The chemical problem at this site on glutathione S-transferase was its mixed surface. Aromatic and aliphatic side chains, which tend to favor burial, sat among arginines and lysines, whose charged tips need water or a polar partner. A 70-residue helical minibinder had to accommodate both.

Target sequence: MKLYYTPGVCSMAVHIALREAGLPVTLAKVDLLRHKLAEPENGTDDYYTINPRGYVPLLQLDDGSRHTEAASLLQYIADLVPERALLPAAGTRERLEATGWITLVSTELHKVFSPWLWHKETAQSTQDECKARLHRRFSELDQHLQTRHYLMGDTFTVADAYCFTIVGWARILKLPLNDYPALQQYLSRVAARPAVQEAMRAEGLVRD

Starting binder sequence: GMSEEEAEQLFDESVDEIAEFMANVDEASEEELEAHEAEMGEIADELFDEGHPELVDELRMAMELYAAHQ

This is the structural model for those sequences.
């Protein structure tokens, strides 16, 4: 499988999931600002020839098909290796809860950060509302994590790969996490996982 | 060398500069973009040489994240 990614953006959640799954992956780095592949393919570096929307992640499967949407890709990857328990079994209440977390990360964290807080032209009142919503979700996550190592309890799932990746943007956007000590401990716990370290190092986000 | 407080201030100011540059990147020439990237690289080198490698990693992440979300 080939993952088209940009360091530290939502594609890192998919990258982490692939490393946690122990699945072989070829990485293709994308410069999203210039819309270019770092390594040309088929005589071009134009990323729009690969994904007309220009987004990452894009996961190319071994049959050559191409798929997007981090939340969908995380579930697909987890189901390729059910023995790794990266999601609960399909059709269980536990699976409903885990996909609920993936959806919450996507809709209540990821799409509240993006695009609004990255763009200076976003109206100040909108920026303030986004930050207020994020702080409410951080408080809820903090309370939930006071008695749990991960979102689903004692076991890591692909929901944690997504949550870690997105909440990790808070420092860069100067959203203080000082009031959320359990959430901070959670982020450190996920970061310390060997597969997470592998992904971040391969993306150039952590030095050797 | 640089104290921890001085390094944190340089980092915070650099992230502000990244955010401001990227807010206007549509008006920037390729030469201006390359100059911005080189300036941030020099700051990263200074932070590394002064014993703050964790701030180098965070500065690189800030560069990637702001650029990717334009």
């Amino acid at each position: 499988m080939k993952l088209y990614y940009t360091p530290g953006v939502c594609s890192m959640a998919v990258h982490i999931a692939l490393r946690e799954a122990g699945l072989p992956v070829t990485l293709a780095k994308v410069d999203l600002l210039r819309h270019k592949l770092a390594e040309p393919e088929n005589g071009t570096d134009d990323y729009y020839t690969i994904n007309p929307r220009g987004y990452v992640p894009l996961l190319q499967l071994d049959d050559g098909s191409r798929h997007t949407e981090a939340a969908s890709l995380l579930q697909y990857i987890a189901d390729l290796v059910p023995e790794r328990a990266l999601l609960p079994a399909a059709g269980t209440r536990e699976r409903l809860e885990a996909t609920g977390w993936i959806t919450l990360v996507s809709t209540e964290l990821h799409k509240v950060f993006s695009p609004w807080l990255w763009h200076k032209e976003t109206a100040q009142s909108t920026q303030d509302e986004c930050k207020a919503r994020l702080h409410r979700r951080f408080s809820e996550l903090d309370q939930h994590l006071q008695t749990r190592h991960y979102l689903m309890g004692d076991t890591f799932t692909v929901a944690d790969a997504y949550c870690f990746t997105i909440v990790g943007w808070a420092r860069i956007l100067k959203l203080p996490l000082n009031d959320y000590p359990a959430l901070q401990q959670y982020l450190s716990r996920v970061a310390a996982r060997p597969a997470v370290q592998e992904a971040m190092r391969a993306e150039g986000l952590v030095r050797d | 060398g640089m104290s921890e407080e001085e390094a944190e201030q340089l980092f915070d100011e650099s992230v502000d500069e990244i955010a401001e540059f990227m807010a206007n990147v549509d008006e920037a020439s390729e030469e201006e973009l390359e100059a911005h990237e080189a300036e941030m690289g020099e700051i990263a080198d200074e932070l590394f040489d002064e014993g703050h490698p964790e701030l180098v990693d965070e500065l690189r992440m800030a560069m990637e994240l702001y650029a990717a979300h334009q």

The structures and the effect of every mutation were inferred by computation rather than measured. Each variant was compared with the parent sequence, meaning the best design up to that point.

## E30Q

E30Q probably left the binder holding the target about as tightly, according to the prediction. Binder E30, in helix 2, had formed a salt bridge with target R34, whereas the neutral glutamine only grazed it. That charge pair appeared dispensable, perhaps because water competes well for such partners. The parent sequence stayed as it was.

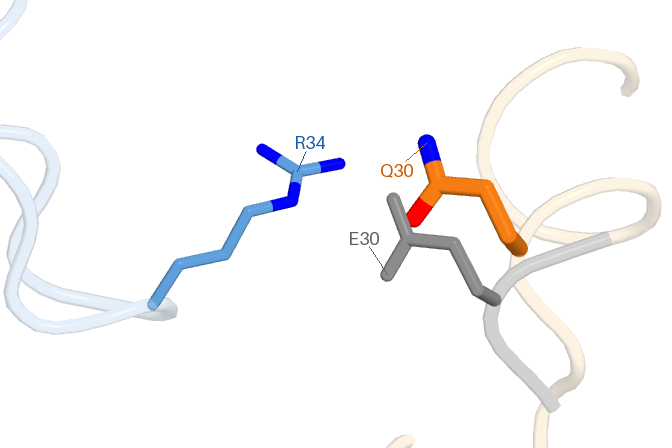
E30Q beside target R34, with the old side chain in gray, the new one in orange and the target's residues in blue. Only one of the repeated predictions is pictured each time, with dashes for its possible hydrogen bonds; the text counts only contacts that most of the models share.

## E30D and L33V

With E30D and L33V present, the binder's predicted grip held steady. Both mutations shortened helix 2 side chains. D30 lost the salt bridge to target R34, and V33 merely brushed that arginine, where the leucine had rested against both target L33 and R34. This stretch of helix 2 seemed to contribute little, and neither mutation was kept.

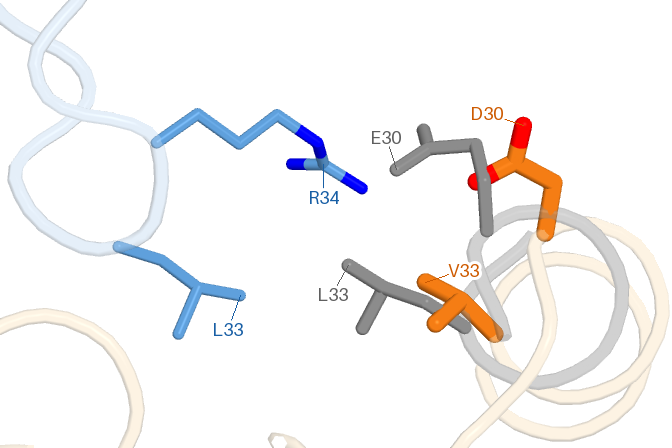
Binder mutations E30D and L33V, shown with target L33 and R34.

## V56F

For V56F, the model expected binding to rise. Binder V56, in helix 3, had made no lasting contact, but the phenylalanine reached target R207. An aromatic ring can lie against an arginine's flat charged group or its aliphatic stem, which plausibly explained the gain. Binder D45 also picked up a salbridge-forming partner in target R207, and binder F11 settled against target R171. V56F was carried forward.

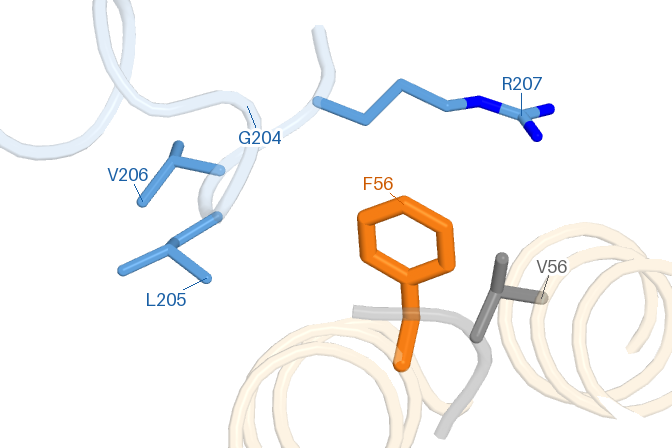
V56F with target G204, L205, V206 and R207.

## Q70K

When binding was modelled for Q70K, the result was parity with the parent sequence. The binder's last residue, just beyond helix 3, leaned on target L33 as either glutamine or lysine. Both offer methylene groups to a leucine, so the contact was probably indifferent to the tip of the side chain. Q70 was retained.

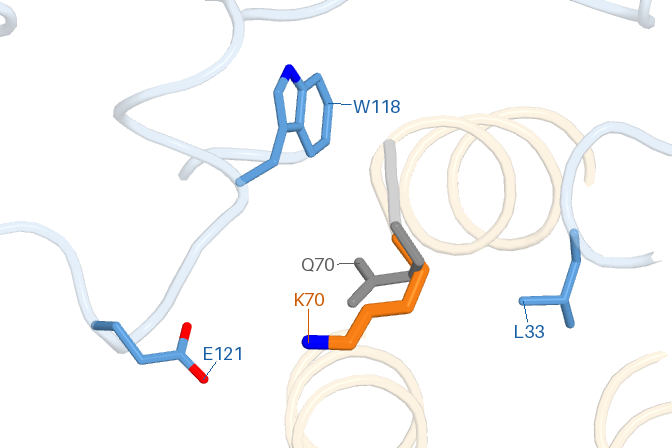
Q70K with target L33, W118 and E121.

## F48G

So, F48G versus the parent sequence: they were predicted to bind about the same. The ring of binder F48, in helix 2, had lain against target R207 and D208. Glycine kept only a glancing contact with R207, and binder D45 lost its salt bridge there. The contacts did not explain why so large a deletion was tolerated. F48G was not adopted.

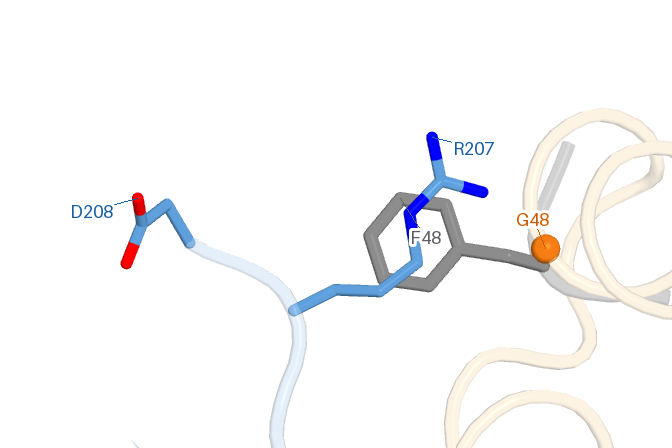
F48G with target R207 and D208.

## L65Q

A note on L65Q: it weakened predicted affinity. Binder L65, in helix 3, sat against target V9, W118 and W169, and glutamine touched the same residues. The likely difference was chemical, since an amide in such nonpolar surroundings gives up water without getting good hydrogen bonds back. Binder M61 and Y66 also lost their contacts with target L205 and I172, respectively. The leucine stayed.

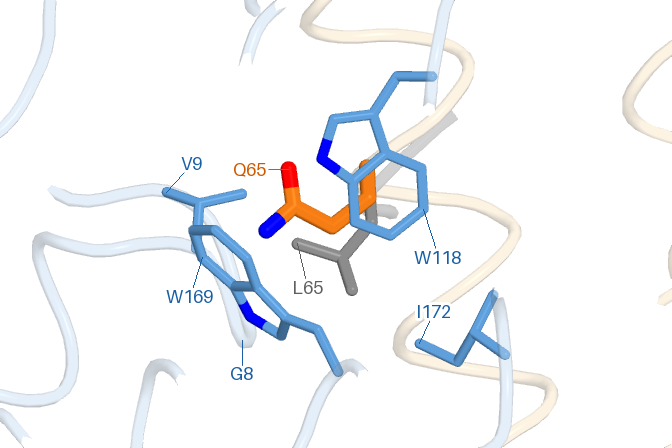
L65Q with target G8, V9, W118, W169 and I172.

## D16A and E37F

Together, D16A and E37F probably left binding about as tight, as modelled. Binder D16 in helix 1 had paired with target K174, and binder E37 in helix 2 with target R34. Neither replacement made a persistent contact. Either those salt bridges were worth little, or new packing elsewhere, such as binder V15 against target I172, offset their loss. The pair was not kept.

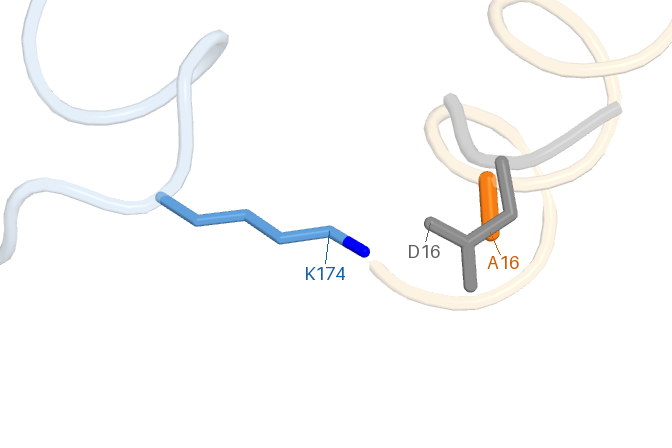
D16A with target K174.

## E58L

Once E58L was present, the binder's predicted hold tightened. Binder E58, in helix 3, had lain against target R171 without forming a salt bridge. Leucine kept that contact and added target I172, so it probably suited a spot where the carboxylate had been partly buried for little return. Binder F11 also reached target I172, while binder D12 paired with the charge of target R171. E58L joined V56F in the parent sequence.

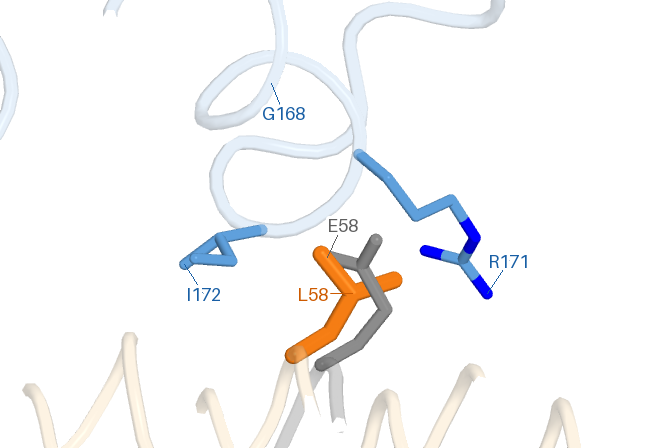
E58L with target G168, R171 and I172.

## F11I

For F11I, binding was expected to fall. Binder F11, in helix 1, had covered target R171 and I172, and isoleucine made no steady contact with the target. The salt bridge from binder D12 to target R171 also gave way to one with target K174. Hydrophobicity alone seemed insufficient here, as the position apparently needed the ring's reach. F11 was retained.

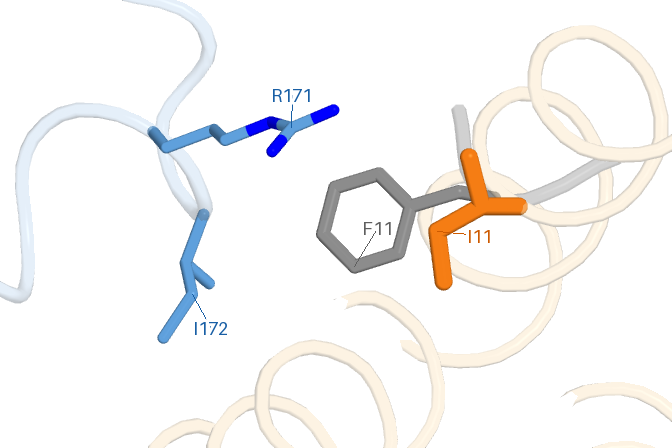
F11I with target R171 and I172.

## D45E

Computed binding for the D45E variant came out level with the parent sequence. Either acid at this helix 2 position formed a salt bridge with target R207, suggesting that the pairing could absorb an extra methylene. The aspartate stayed.

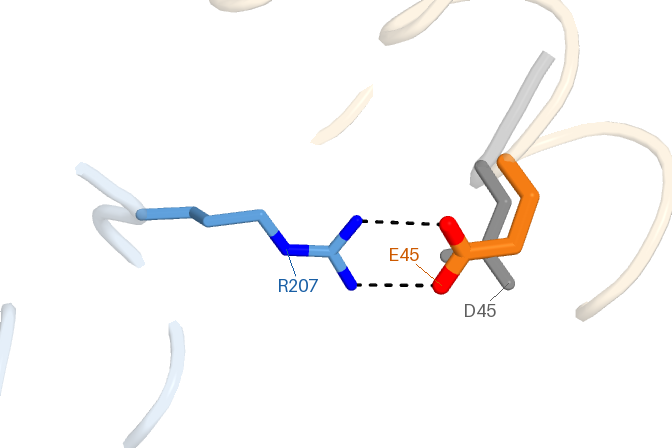
D45E with target R207.

## D49Q

Set side by side, D49Q and the parent sequence were predicted to bind alike. Neither aspartate nor glutamine at this helix 2 position held a steady target contact in this comparison, so removing the charge presumably had little to disturb. D49Q was dropped.

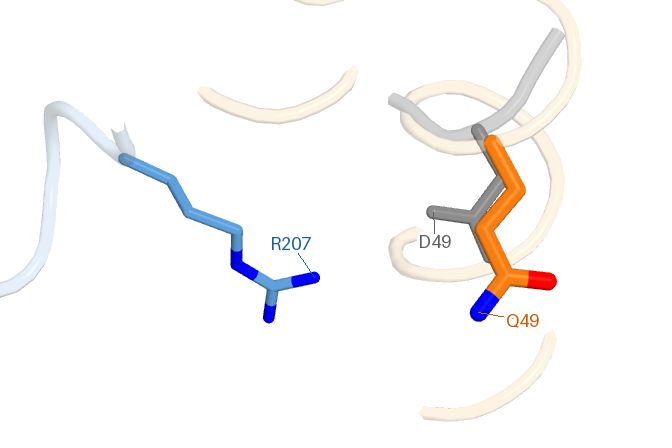
D49Q with target R207.

## V25I

As for V25I, it left predicted affinity essentially as it was. Binder V25, in helix 1, already touched target L33, and isoleucine did the same without finding another partner. The extra carbon seemed to add nothing useful, and valine remained.

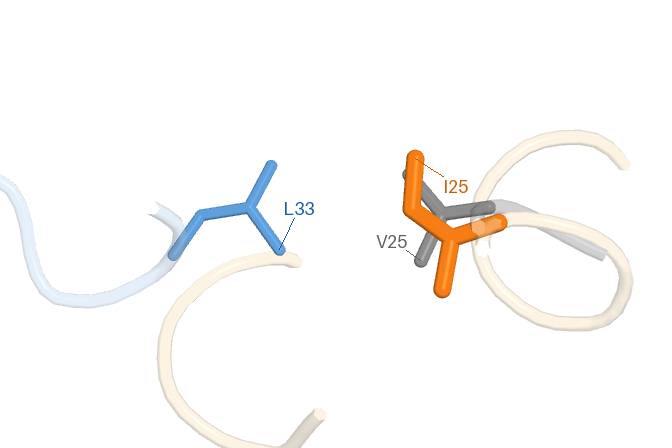
V25I with target L33.

## H69F

H69F probably left the binder attached less tightly, going by the prediction. Binder H69, at the end of helix 3, had hydrogen-bonded to target S114 while nestling against S114, P115 and W118. Phenylalanine still touched target S114 and W118 and kept a backbone hydrogen bond to target H119, but lost the bond to S114 and the contact with P115. Histidine's ring nitrogens likely supplied something an all-carbon ring could not, and H69 stayed.

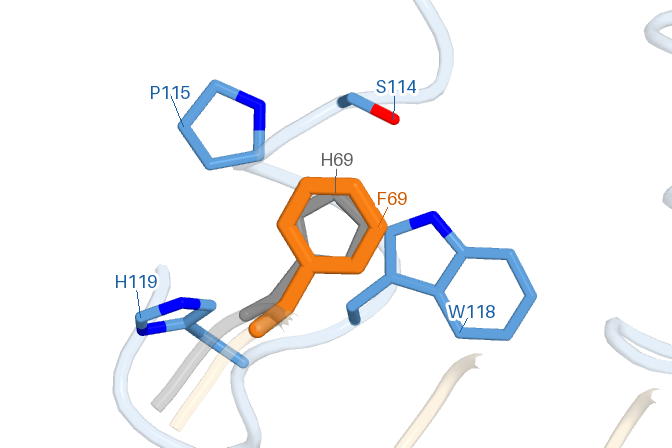
H69F with target S114, P115, W118 and H119.

## F48W and D57T

With F48W and D57T both in place, the modelled hold on the target tightened. In helix 2, the larger W48 kept the contact with target R207 and extended to V206. In helix 3, T57 rested on target L205 as the aspartate had, and added a hydrogen bond to its backbone. Binder F56 also gained contact with that leucine.

Broader packing and the new hydrogen bond were both plausible contributors, but no variant separated the mutations. Both were carried forward.

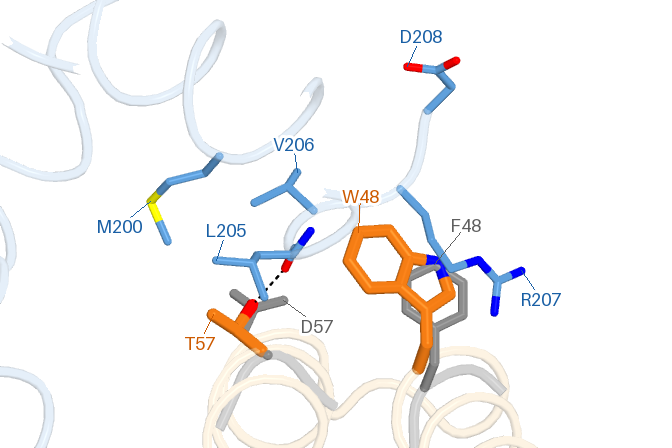
F48W and D57T with target M200, L205, V206, R207 and D208.

## Q70I

For Q70I, the model expected binding to hold. In this parent sequence, the terminal glutamine only skimmed target L33 and W118. Isoleucine sat more firmly on target L33, but binder V25 and A67 lost touch with it, so the mutation may simply have traded contacts. It was not kept.

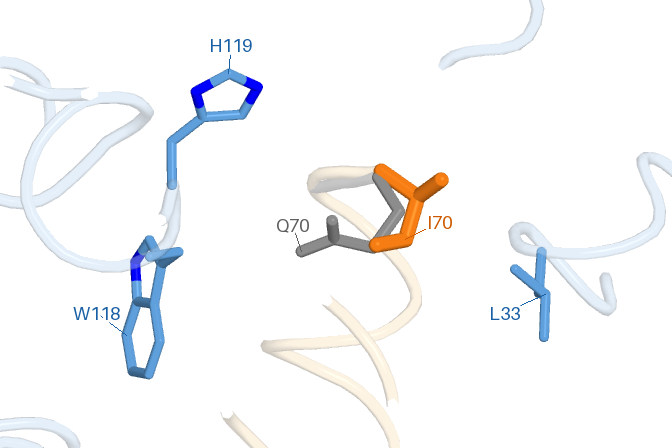
Q70I with target L33, W118 and H119.

## D49E

Binding was computed for D49E, and the result was roughly a tie with the parent sequence. By now binder D49 formed a salt bridge with target R207, which glutamate failed to maintain, and binder W48 slipped off target V206 as well. Neither contact appeared essential. D49 remained.

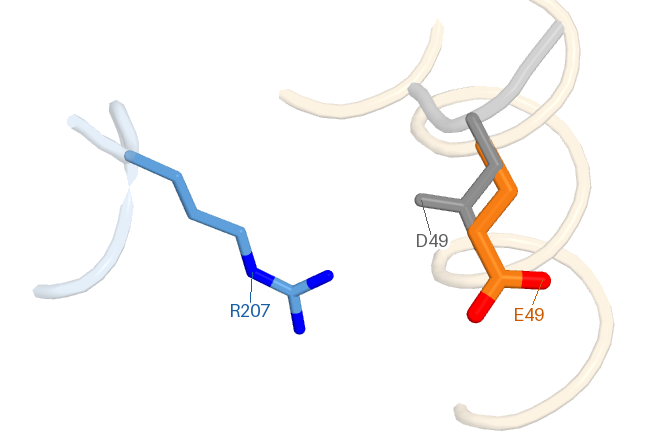
D49E with target R207.

## E20Y and L33Q

So, E20Y plus L33Q versus the parent sequence: predicted binding was about equal. Binder position 20, in helix 1, had no stable target contact with either side chain. Binder Q33 exchanged the leucine's packing against target L33 and R34 for a hydrogen bond to R34, while binder E30 lost its salt bridge there. This region again seemed tolerant, and neither mutation was adopted.

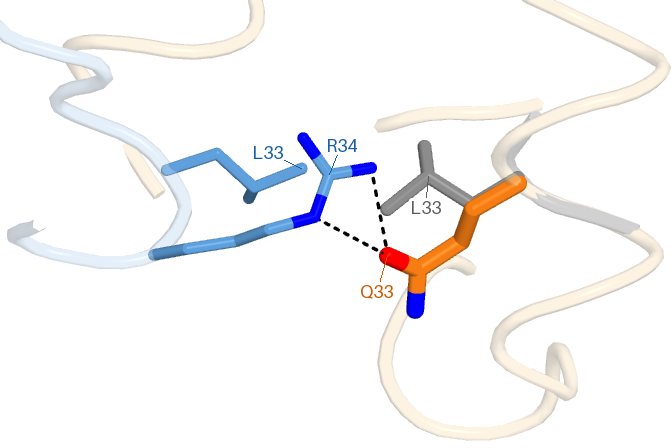
Binder mutation L33Q with target L33 and R34.

## What this target wanted from a binder

The best design combined F48W, V56F, D57T and E58L, and its predicted binding ranked far above that of the start.

Final binder sequence: GMSEEEAEQLFDESVDEIAEFMANVDEASEEELEAHEAEMGEIADELWDEGHPELFTLLRMAMELYAAHQ

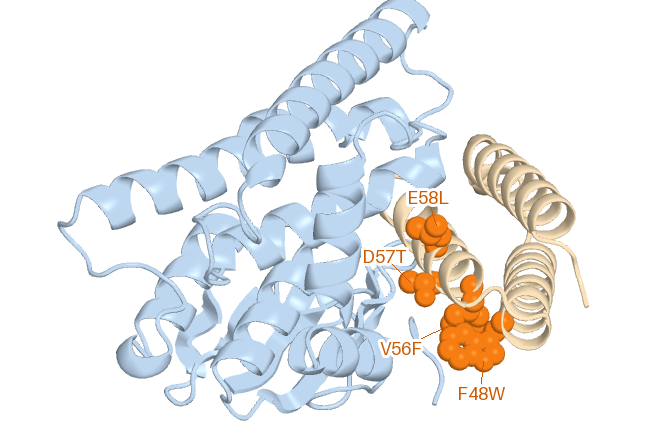
The whole final complex, with the target in pale blue, the binder in pale orange and the side chains that differ from the start as orange spheres.

The predictions favored an interface built mainly on helix 3, with support from the other helices. They preferred leucine at binder position 65 against target V9, W118 and W169, and histidine at binder position 69, where a ring could both pack and hydrogen-bond to target S114. Target R171 and I172 were best covered by nonpolar binder side chains, L58 and the far-reaching F11, with binder E8 and D12 meeting the arginine's charge.

Along target L205 to R207, the predictions favored an aromatic ring at binder position 56, plus the combination of W48 and a T57 able to bond to the target backbone.

The mutations to avoid, by these predictions, were a polar amide at binder position 65, a shorter branched side chain at 11, a ring unable to hydrogen-bond at 69, and a return to glutamate at 58. Changes to the binder's last residue, to its contacts with target L33 and R34, or to its acids at 16, 45 and 49 made little difference. Even around the target's arginines, the predicted gains came with closer packing, while several salt bridges could be lost at no evident cost.